# Side-chain replacements in a minibinder for a limonene-1,2-epoxide hydrolase domain protein

The target was a limonene-1,2-epoxide hydrolase domain-containing protein from Sphingomonadaceae.

Target sequence: MIDAEKIVRDFCAAWGEGKIEKPDPDIIASYFATEGEWHMWVPGQVVRGQKAIHAEVKRQREFSTFMECGIVKLVSAGLTVMTERLDYFTMHGVRVSHALVAVYDLDAEGKIVSWREYFDTADLGKQLGMKPEAVIAG

Starting binder: SEKSKEVVEIIKSLAKNVIKILEEYGVEPDFAENAYKTMRRIIEQNGGDNEEALKVLKDVEEKVKEIIKEKEKS

Modelled complex:
């Protein structure tokens, strides 16, 4: 009934492709349940609710350009999806390749209730010339 | 099967990242438990008897306990 894998593939595509209009904060926020959570760095930063997620996407666009949200592997169990991703973007004018694993829990209506991202902040910090804490602060 | 190998590979990738996070940061233990609970669900719904994936899960659970114990000494 709900095609959780397609929803997550479409969600990831909404973030990138190097187009100046992506990610659109309205579109990204619409994928979430009203009180959905984005765990941008597990366990550190949690953005709770569609309104906050909209604001965070807008904020990230101020210093980042999203070139590709690349799904390398995708598996699912019902309304839970797990992806291994290799994302390409610029952050503060620096090109980065960002390897991560993300988990997406959807509700019965196909909305994201929890999006959790797991990655090596030290690796990202090394590419950016930043301390890991500064990377997650944005 | 190809799906079985894909499950093993993505579970290994998540486990590696979880361990790195726990070792590098003083983190709440329940984030790791949520990760391995997700791993278990994925394994069970995609074949269930994937011995290699189950070993990764067991190893993650053991490593998490060890890291928590080490953090408590600090």
């Amino acid at each position: 009934m709900i095609d959780a894998e397609k929803i997550v593939r479409d969600f990831c595509a909404a973030w990138g492709e190097g187009k100046i209009e992506k990610p659109d904060p309205d579109i990204i926020a619409s994928y979430f349940a009203t009180e959905g959570e984005w765990h941008m760095w597990v366990p550190g930063q949690v953005v709770r609710g569609q309104k906050a997620i909209h604001a965070e996407v807008k904020r990230q666009r101020e210093f980042s350009t999203f070139m590709e949200c690349g799904i390398v592997k995708l598996v699912s169990a019902g309304l839970t999806v797990m992806t291994e991703r290799l994302d390409y973007f610029t952050m503060h004018g620096v090109r980065v390749s960002h390897a991560l694993v993300a988990v997406y829990d959807l509700d019965a209506e196909g909305k994201i209730v929890s999006w959790r991202e797991y990655f090596d902040t030290a690796d990202l910090g090394k590419q950016l010339g930043m301390k890991p804490e500064a990377v997650i602060a944005g | 099967s190809e799906k079985s190998k894909e499950v093993v590979e993505i579970i290994k990738s998540l486990a590696k990242n979880v361990i790195k996070i726990l070792e590098e940061y003083g983190v709440e233990p329940d984030f790791a438990e949520n990760a391995y609970k997700t791993m278990r669900r994925i394994i069970e719904q995609n074949g269930g008897d994937n011995e290699e994936a189950l070993k990764v899960l067991k190893d993650v659970e053991e490593k998490v306990k060890e890291i928590i114990k080490e953090k408590e000494k600090s």

All structures and changes in binding described here were computed rather than measured.

## The first helix and its neighbours

For the mutant K3R, N17E, K20R, the predicted consequence was much worse binding. The binder's Asn17 had hydrogen-bonded to the backbone of target Tyr118, its Lys20 had paired with target Asp120, and its Lys3 had made only marginal contact. The mutant could not be placed reliably, but a new acid near Asp120 may have been unfavourable.

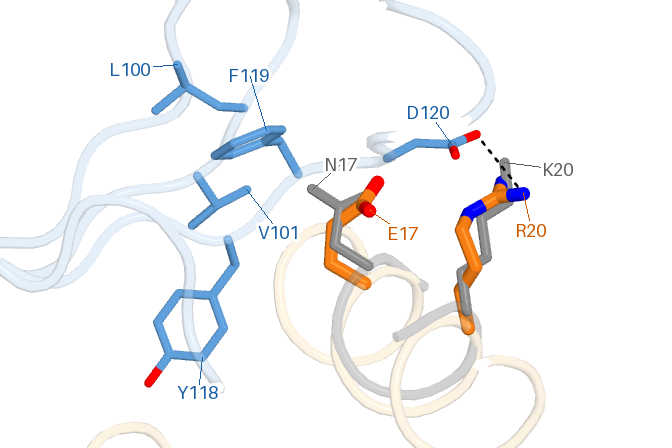
N17E and K20R near target Tyr118, Phe119 and Asp120, with old side chains gray, new ones orange and target residues blue. The close-ups each come from a single predicted structure, whose polar contacts are dashed; only those that persist from model to model count as bonds in the text.

Under L14N and T38I, computed affinity fell sharply. The binder's Leu14 had rested on target Met82, Val101 and Tyr118, while its Thr38 had met Met82, Val103 and Arg116. No dependable complex emerged. A small amide may have covered this largely nonpolar patch poorly, although either replacement could have been responsible.

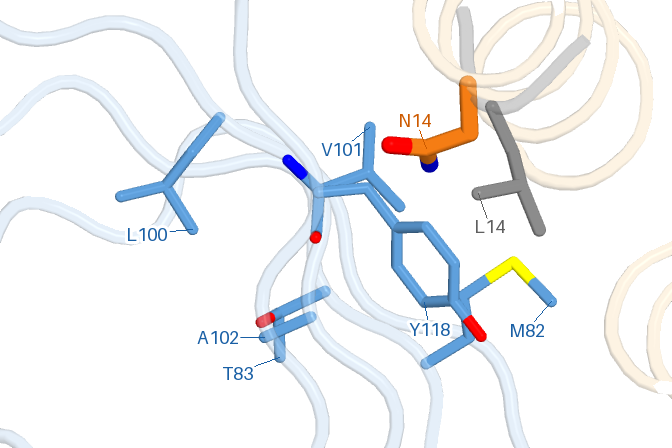
L14N near target Met82, Val101 and Tyr118, with the mutant laid onto the earlier design's pose.

With S13N, the binder was predicted to hold the target about as tightly. Asparagine kept the hydrogen bond that serine had made to target Glu84, suggesting that either neutral donor sufficed. The replacement was not retained.

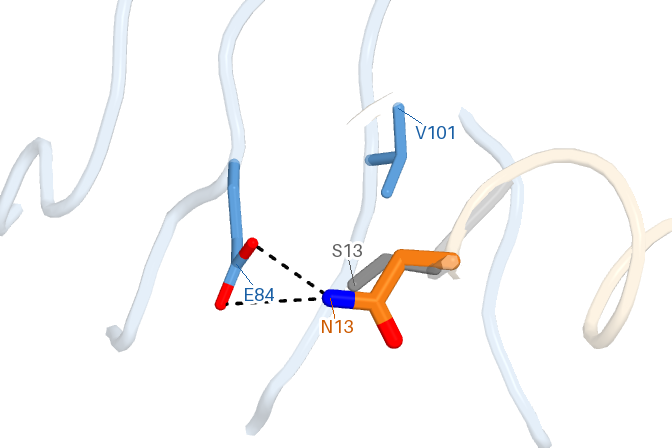
S13N beside target Glu84 and Val101.

The mutant E6K, I10L underperformed the best design so far in predicted binding. The binder's Glu6 had lain against target Lys73 and Val75 and hydrogen-bonded to the Leu74 backbone, whereas Lys6 only grazed Lys73, possibly through charge repulsion. Its Leu10 also lacked isoleucine's contacts with target Lys73 and Thr83.

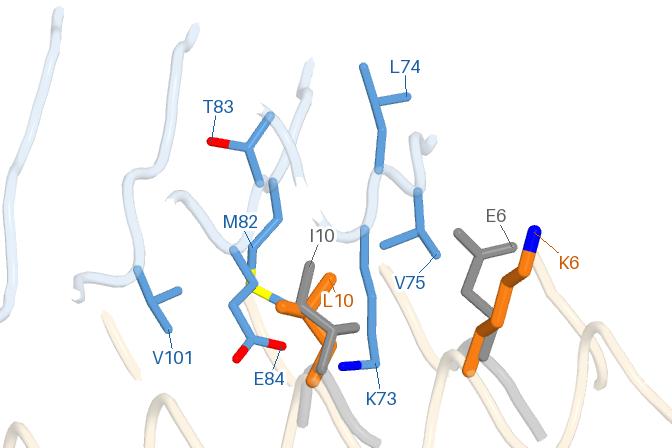
I10L and E6K near target Lys73, Val75, Met82 and Glu84.

Under E9F, I21L and T38L, modelled affinity dropped steeply. These replacements removed the salt bridge from binder Glu9 to target Lys73 and altered side chains that had met target Tyr118 and Val103. The binding mode was too uncertain to separate their effects.

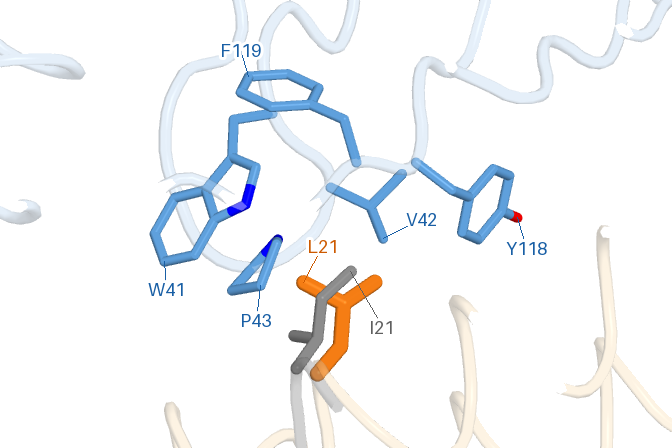
I21L near target Val42, Pro43 and Tyr118.

As a variant of the best design so far, Y25G with A35Q was a far weaker predicted binder. The binder's Tyr25 had contacted target Trp41, Pro132 and Thr121, and its Ala35 had sat against target Tyr118. No reliable complex was obtained. Glycine might have loosened the helix, and glutamine might have crowded Tyr118.

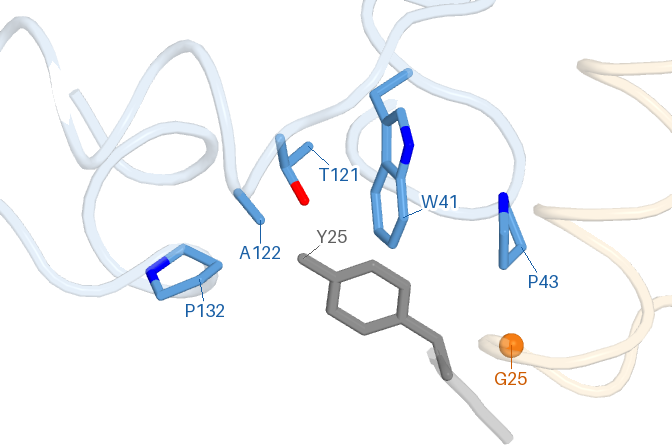
Y25G near target Trp41, Thr121 and Pro132.

## The target's strand surface

For I10L with Q45M, predicted binding held roughly level, and neither was kept. The binder's Leu10 preserved all of isoleucine's contacts and added target Leu74, while its Met45 lay on target Ala77 as glutamine had. This tolerance of leucine pointed to E6K as the likelier cause of the earlier loss.

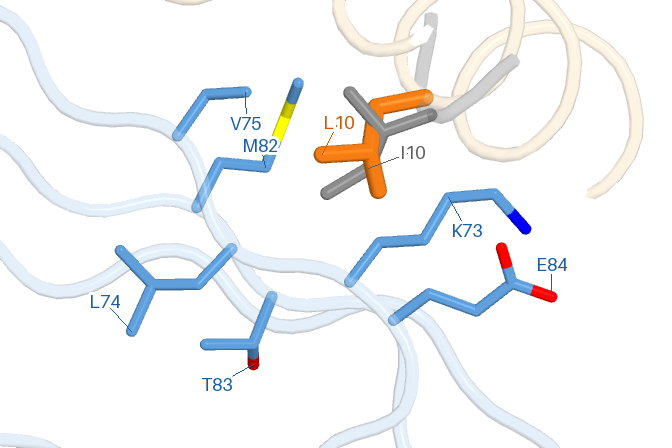
I10L against target Lys73, Leu74, Val75 and Met82.

Under S13D, computed affinity moved downward. Serine had hydrogen-bonded to target Glu84, and although the mutant's placement was uncertain, repulsion between two carboxylates was a likely explanation. The similarly sized but neutral asparagine had been tolerated.

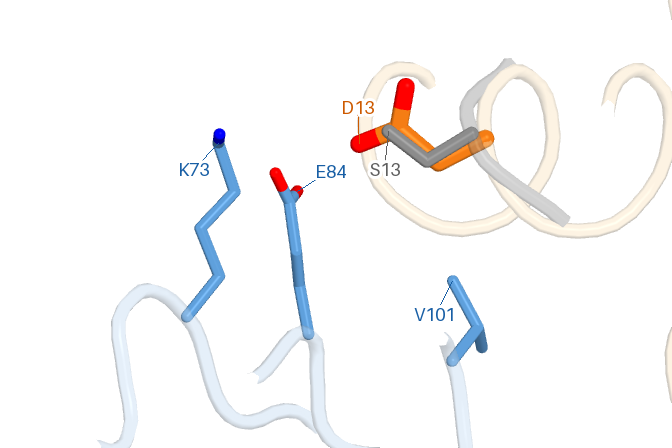
S13D near target Lys73, Glu84 and Val101.

With L14H, the binder was predicted to bind more tightly, and this mutant became the best design so far. Histidine met the same target residues as leucine: Met82, Val101 and Tyr118. Its flat ring may have fitted them better, but the contacts did not explain the gain. Elsewhere, the binder even lost polar links from its Thr38 to target Arg116 and from its Arg41 to target Asp105.

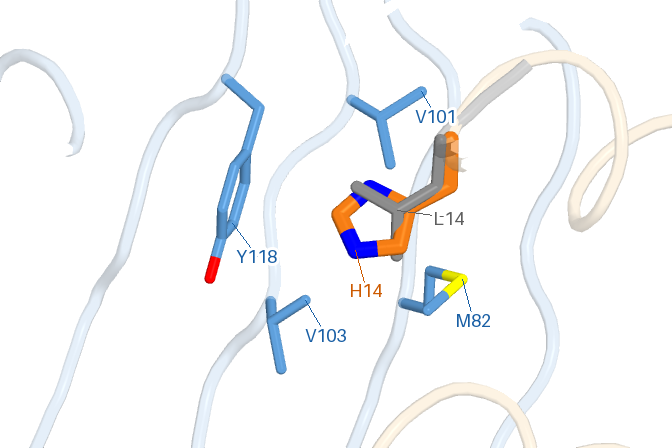
L14H among target Met82, Val101, Val103 and Tyr118.

The set S13R, A35E, R41K outperformed the best design so far in predicted binding and was carried forward. The binder's Arg13 turned a hydrogen bond with target Glu84 into a salt bridge and reached Val101. Where Ala35 had by then lost steady contact, Glu35 paired with target Arg116 and hydrogen-bonded to Tyr118. Binder Lys41 kept arginine's hydrogen bond to target Thr80. The new charge pairs plausibly helped, though no replacement was tested alone.

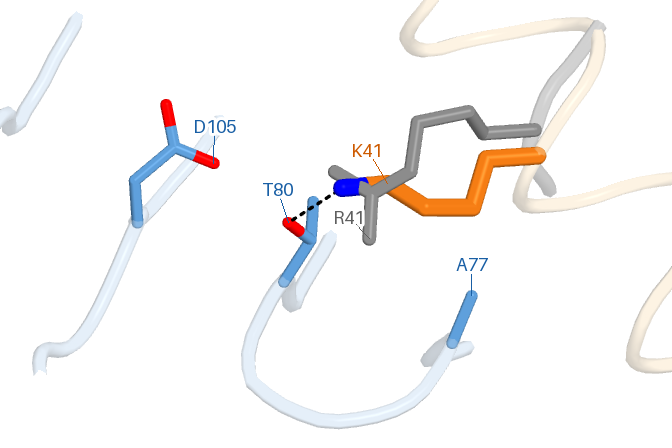
R41K near target Ala77, Thr80 and Asp105.

Under V18I and I42Q, predicted affinity went down markedly. The binder's Val18 had touched target Tyr118, and its Ile42 had covered target Val75, Ser76 and Met82. Neither new side chain made lasting contact, and binder Ile10 shifted along the target's strands. A polar amide probably suited the Val75 and Met82 surface poorly, but added bulk at position 18 may also have mattered.

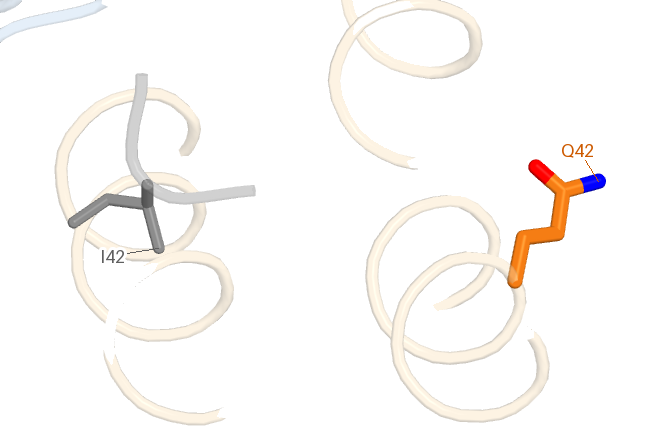
I42Q, with the old binder laid onto the new pose and no target residue close enough to be drawn.

## The target's loops and adjoining strands

The mutant K20R, F31L was a stronger predicted binder and became the best design so far. The binder's Arg20 maintained the salt bridge to target Asp120. Its Leu31 kept phenylalanine's contact with target Val42 but not with Tyr118, and its Ile21 now reached Val42. These modest changes did not clearly account for the gain, but suggested that K20R had not by itself undermined the first mutant.

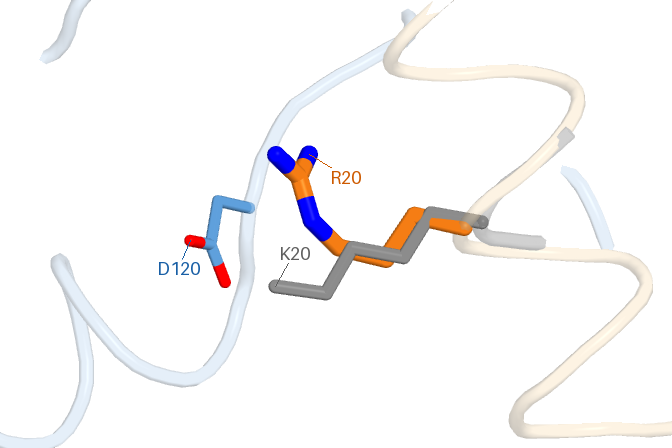
K20R beside target Asp120.

For E6K with H14F, predicted binding worsened. The binder's Phe14 added target Val103 to histidine's contacts, and its Lys6 touched Val75 as well as the like-charged Lys73. However, binder Lys3 and Asn17 lost their hydrogen bonds to the backbones of target Leu74 and Tyr118. Since E6K had already appeared in a weaker mutant, phenylalanine could not be singled out.

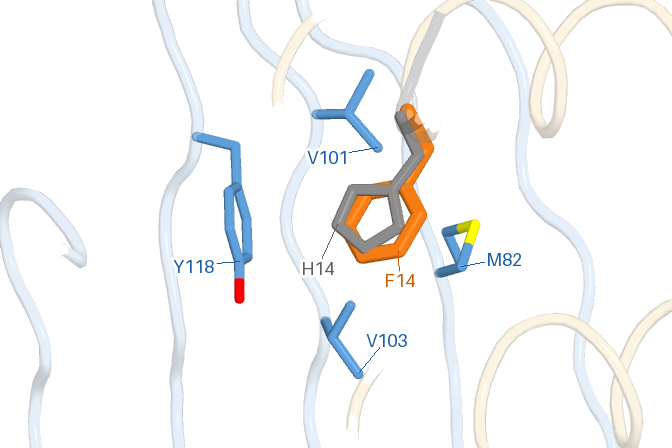
H14F among target Met82, Val101, Val103 and Tyr118.

Under Y25L and T38S, modelled affinity moved far downward. The binder's Leu25 kept target Pro43 but lost Trp41, and its Ser38 traded contact with target Val103 for a hydrogen bond to Arg116. Every mutant altering Thr38 had fared much worse, hinting that both its size and its polarity mattered, although each carried other replacements.

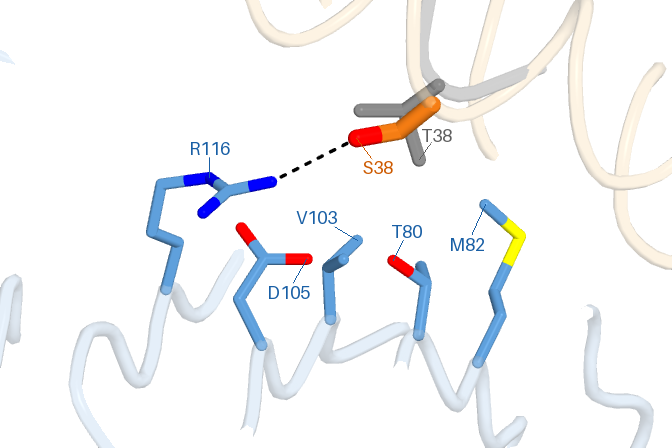
T38S near target Met82, Val103 and Arg116.

With R20A, I21Q and Y25E, predicted binding was about as tight, and the set was not adopted. The binder's Ala20 gave up the salt bridge to target Asp120, and its Glu25 scarcely reached target Pro43. Its Gln21 left Val42 and Pro43 but gained a possibly compensating hydrogen bond to the backbone of target Phe119. Tyr25 thus seemed dispensable here, which cast more suspicion on A35Q and T38S in the earlier pairs.

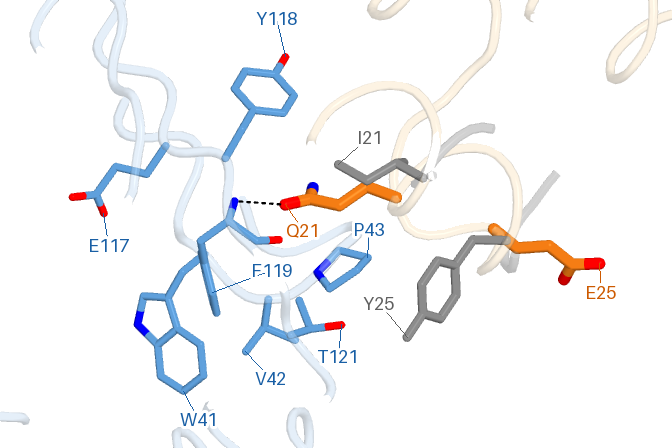
I21Q and Y25E near target Trp41, Pro43, Tyr118 and Phe119.

## The periphery and the binder's scaffold

The pair V27I, Q45K roughly matched the best design so far in predicted binding and was not kept. The binder's Ile27 met target Pro43 as valine had, and its Lys45 met target Ala77 as glutamine had. Position 45 seemed to need little beyond an aliphatic stem.

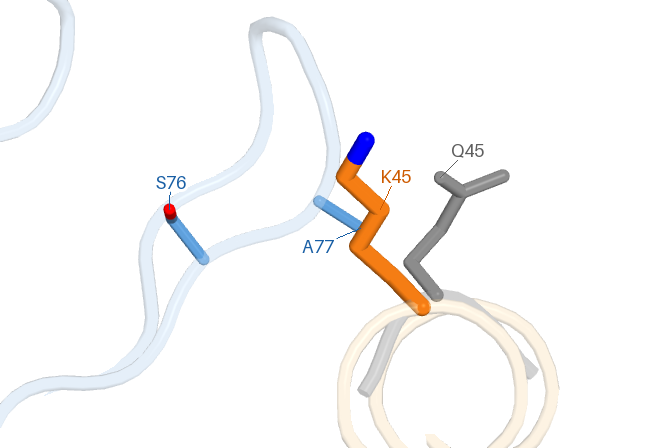
Q45K beside target Ser76 and Ala77.

Under V60Y and I67V, computed affinity went up, and both were retained. These positions lay in the binder's third helix and had no lasting target contact before or after. Binder Leu31 regained target Tyr118, while binder Ile21 and Tyr25 lost target Val42 and Trp41, respectively. The contacts did not explain the improvement, which may have reflected repacking within the binder.

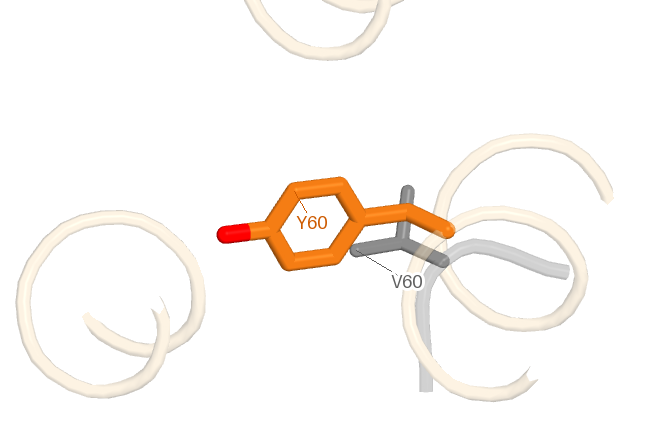
V60Y, with no target residue close enough to be drawn.

## The complex as a whole

The best design overall carried S13R, L14H, K20R, F31L, A35E, R41K, V60Y and I67V. It was predicted to bind far better than the starting binder, through a confidently modelled interface.

Final binder: SEKSKEVVEIIKRHAKNVIRILEEYGVEPDLAENEYKTMRKIIEQNGGDNEEALKVLKDYEEKVKEVIKEKEKS

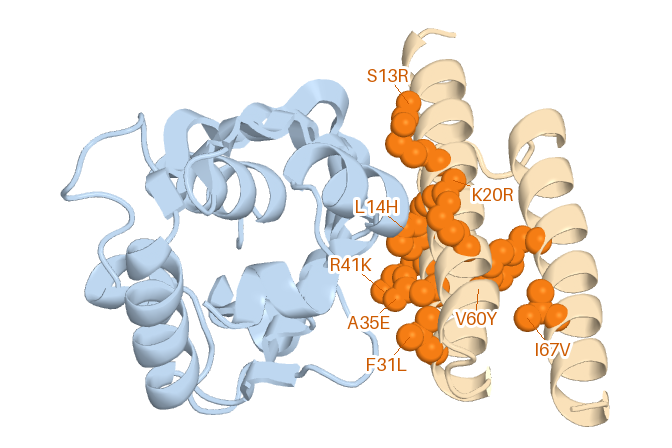
The whole final complex, with the target pale blue, the binder pale orange and side chains that differ from the start shown as orange spheres.

The predictions favoured close coverage of the target's Val75, Met82, Val101, Val103 and Tyr118. On the binder, this meant isoleucine or leucine at 10, histidine at 14, valine at 18, threonine at 38 and isoleucine at 42. Around that patch, they favoured complementary charges: binder Arg13 against target Glu84, Glu35 against target Arg116 and, less critically, Arg20 against target Asp120. Binder Asn17 and Lys41 supplied hydrogen bonds to the target's Tyr118 backbone and Thr80. Binder positions 27 and 45 appeared permissive, and 21 and 25 accepted polar residues in one combination.

The clearest thing to avoid was an acid at binder position 13, facing target Glu84. The predictions also weighed against lysine at 6, glutamate at 17, amides at 14, 35 or 42, and resizing Thr38, although each of these was seen only alongside other replacements.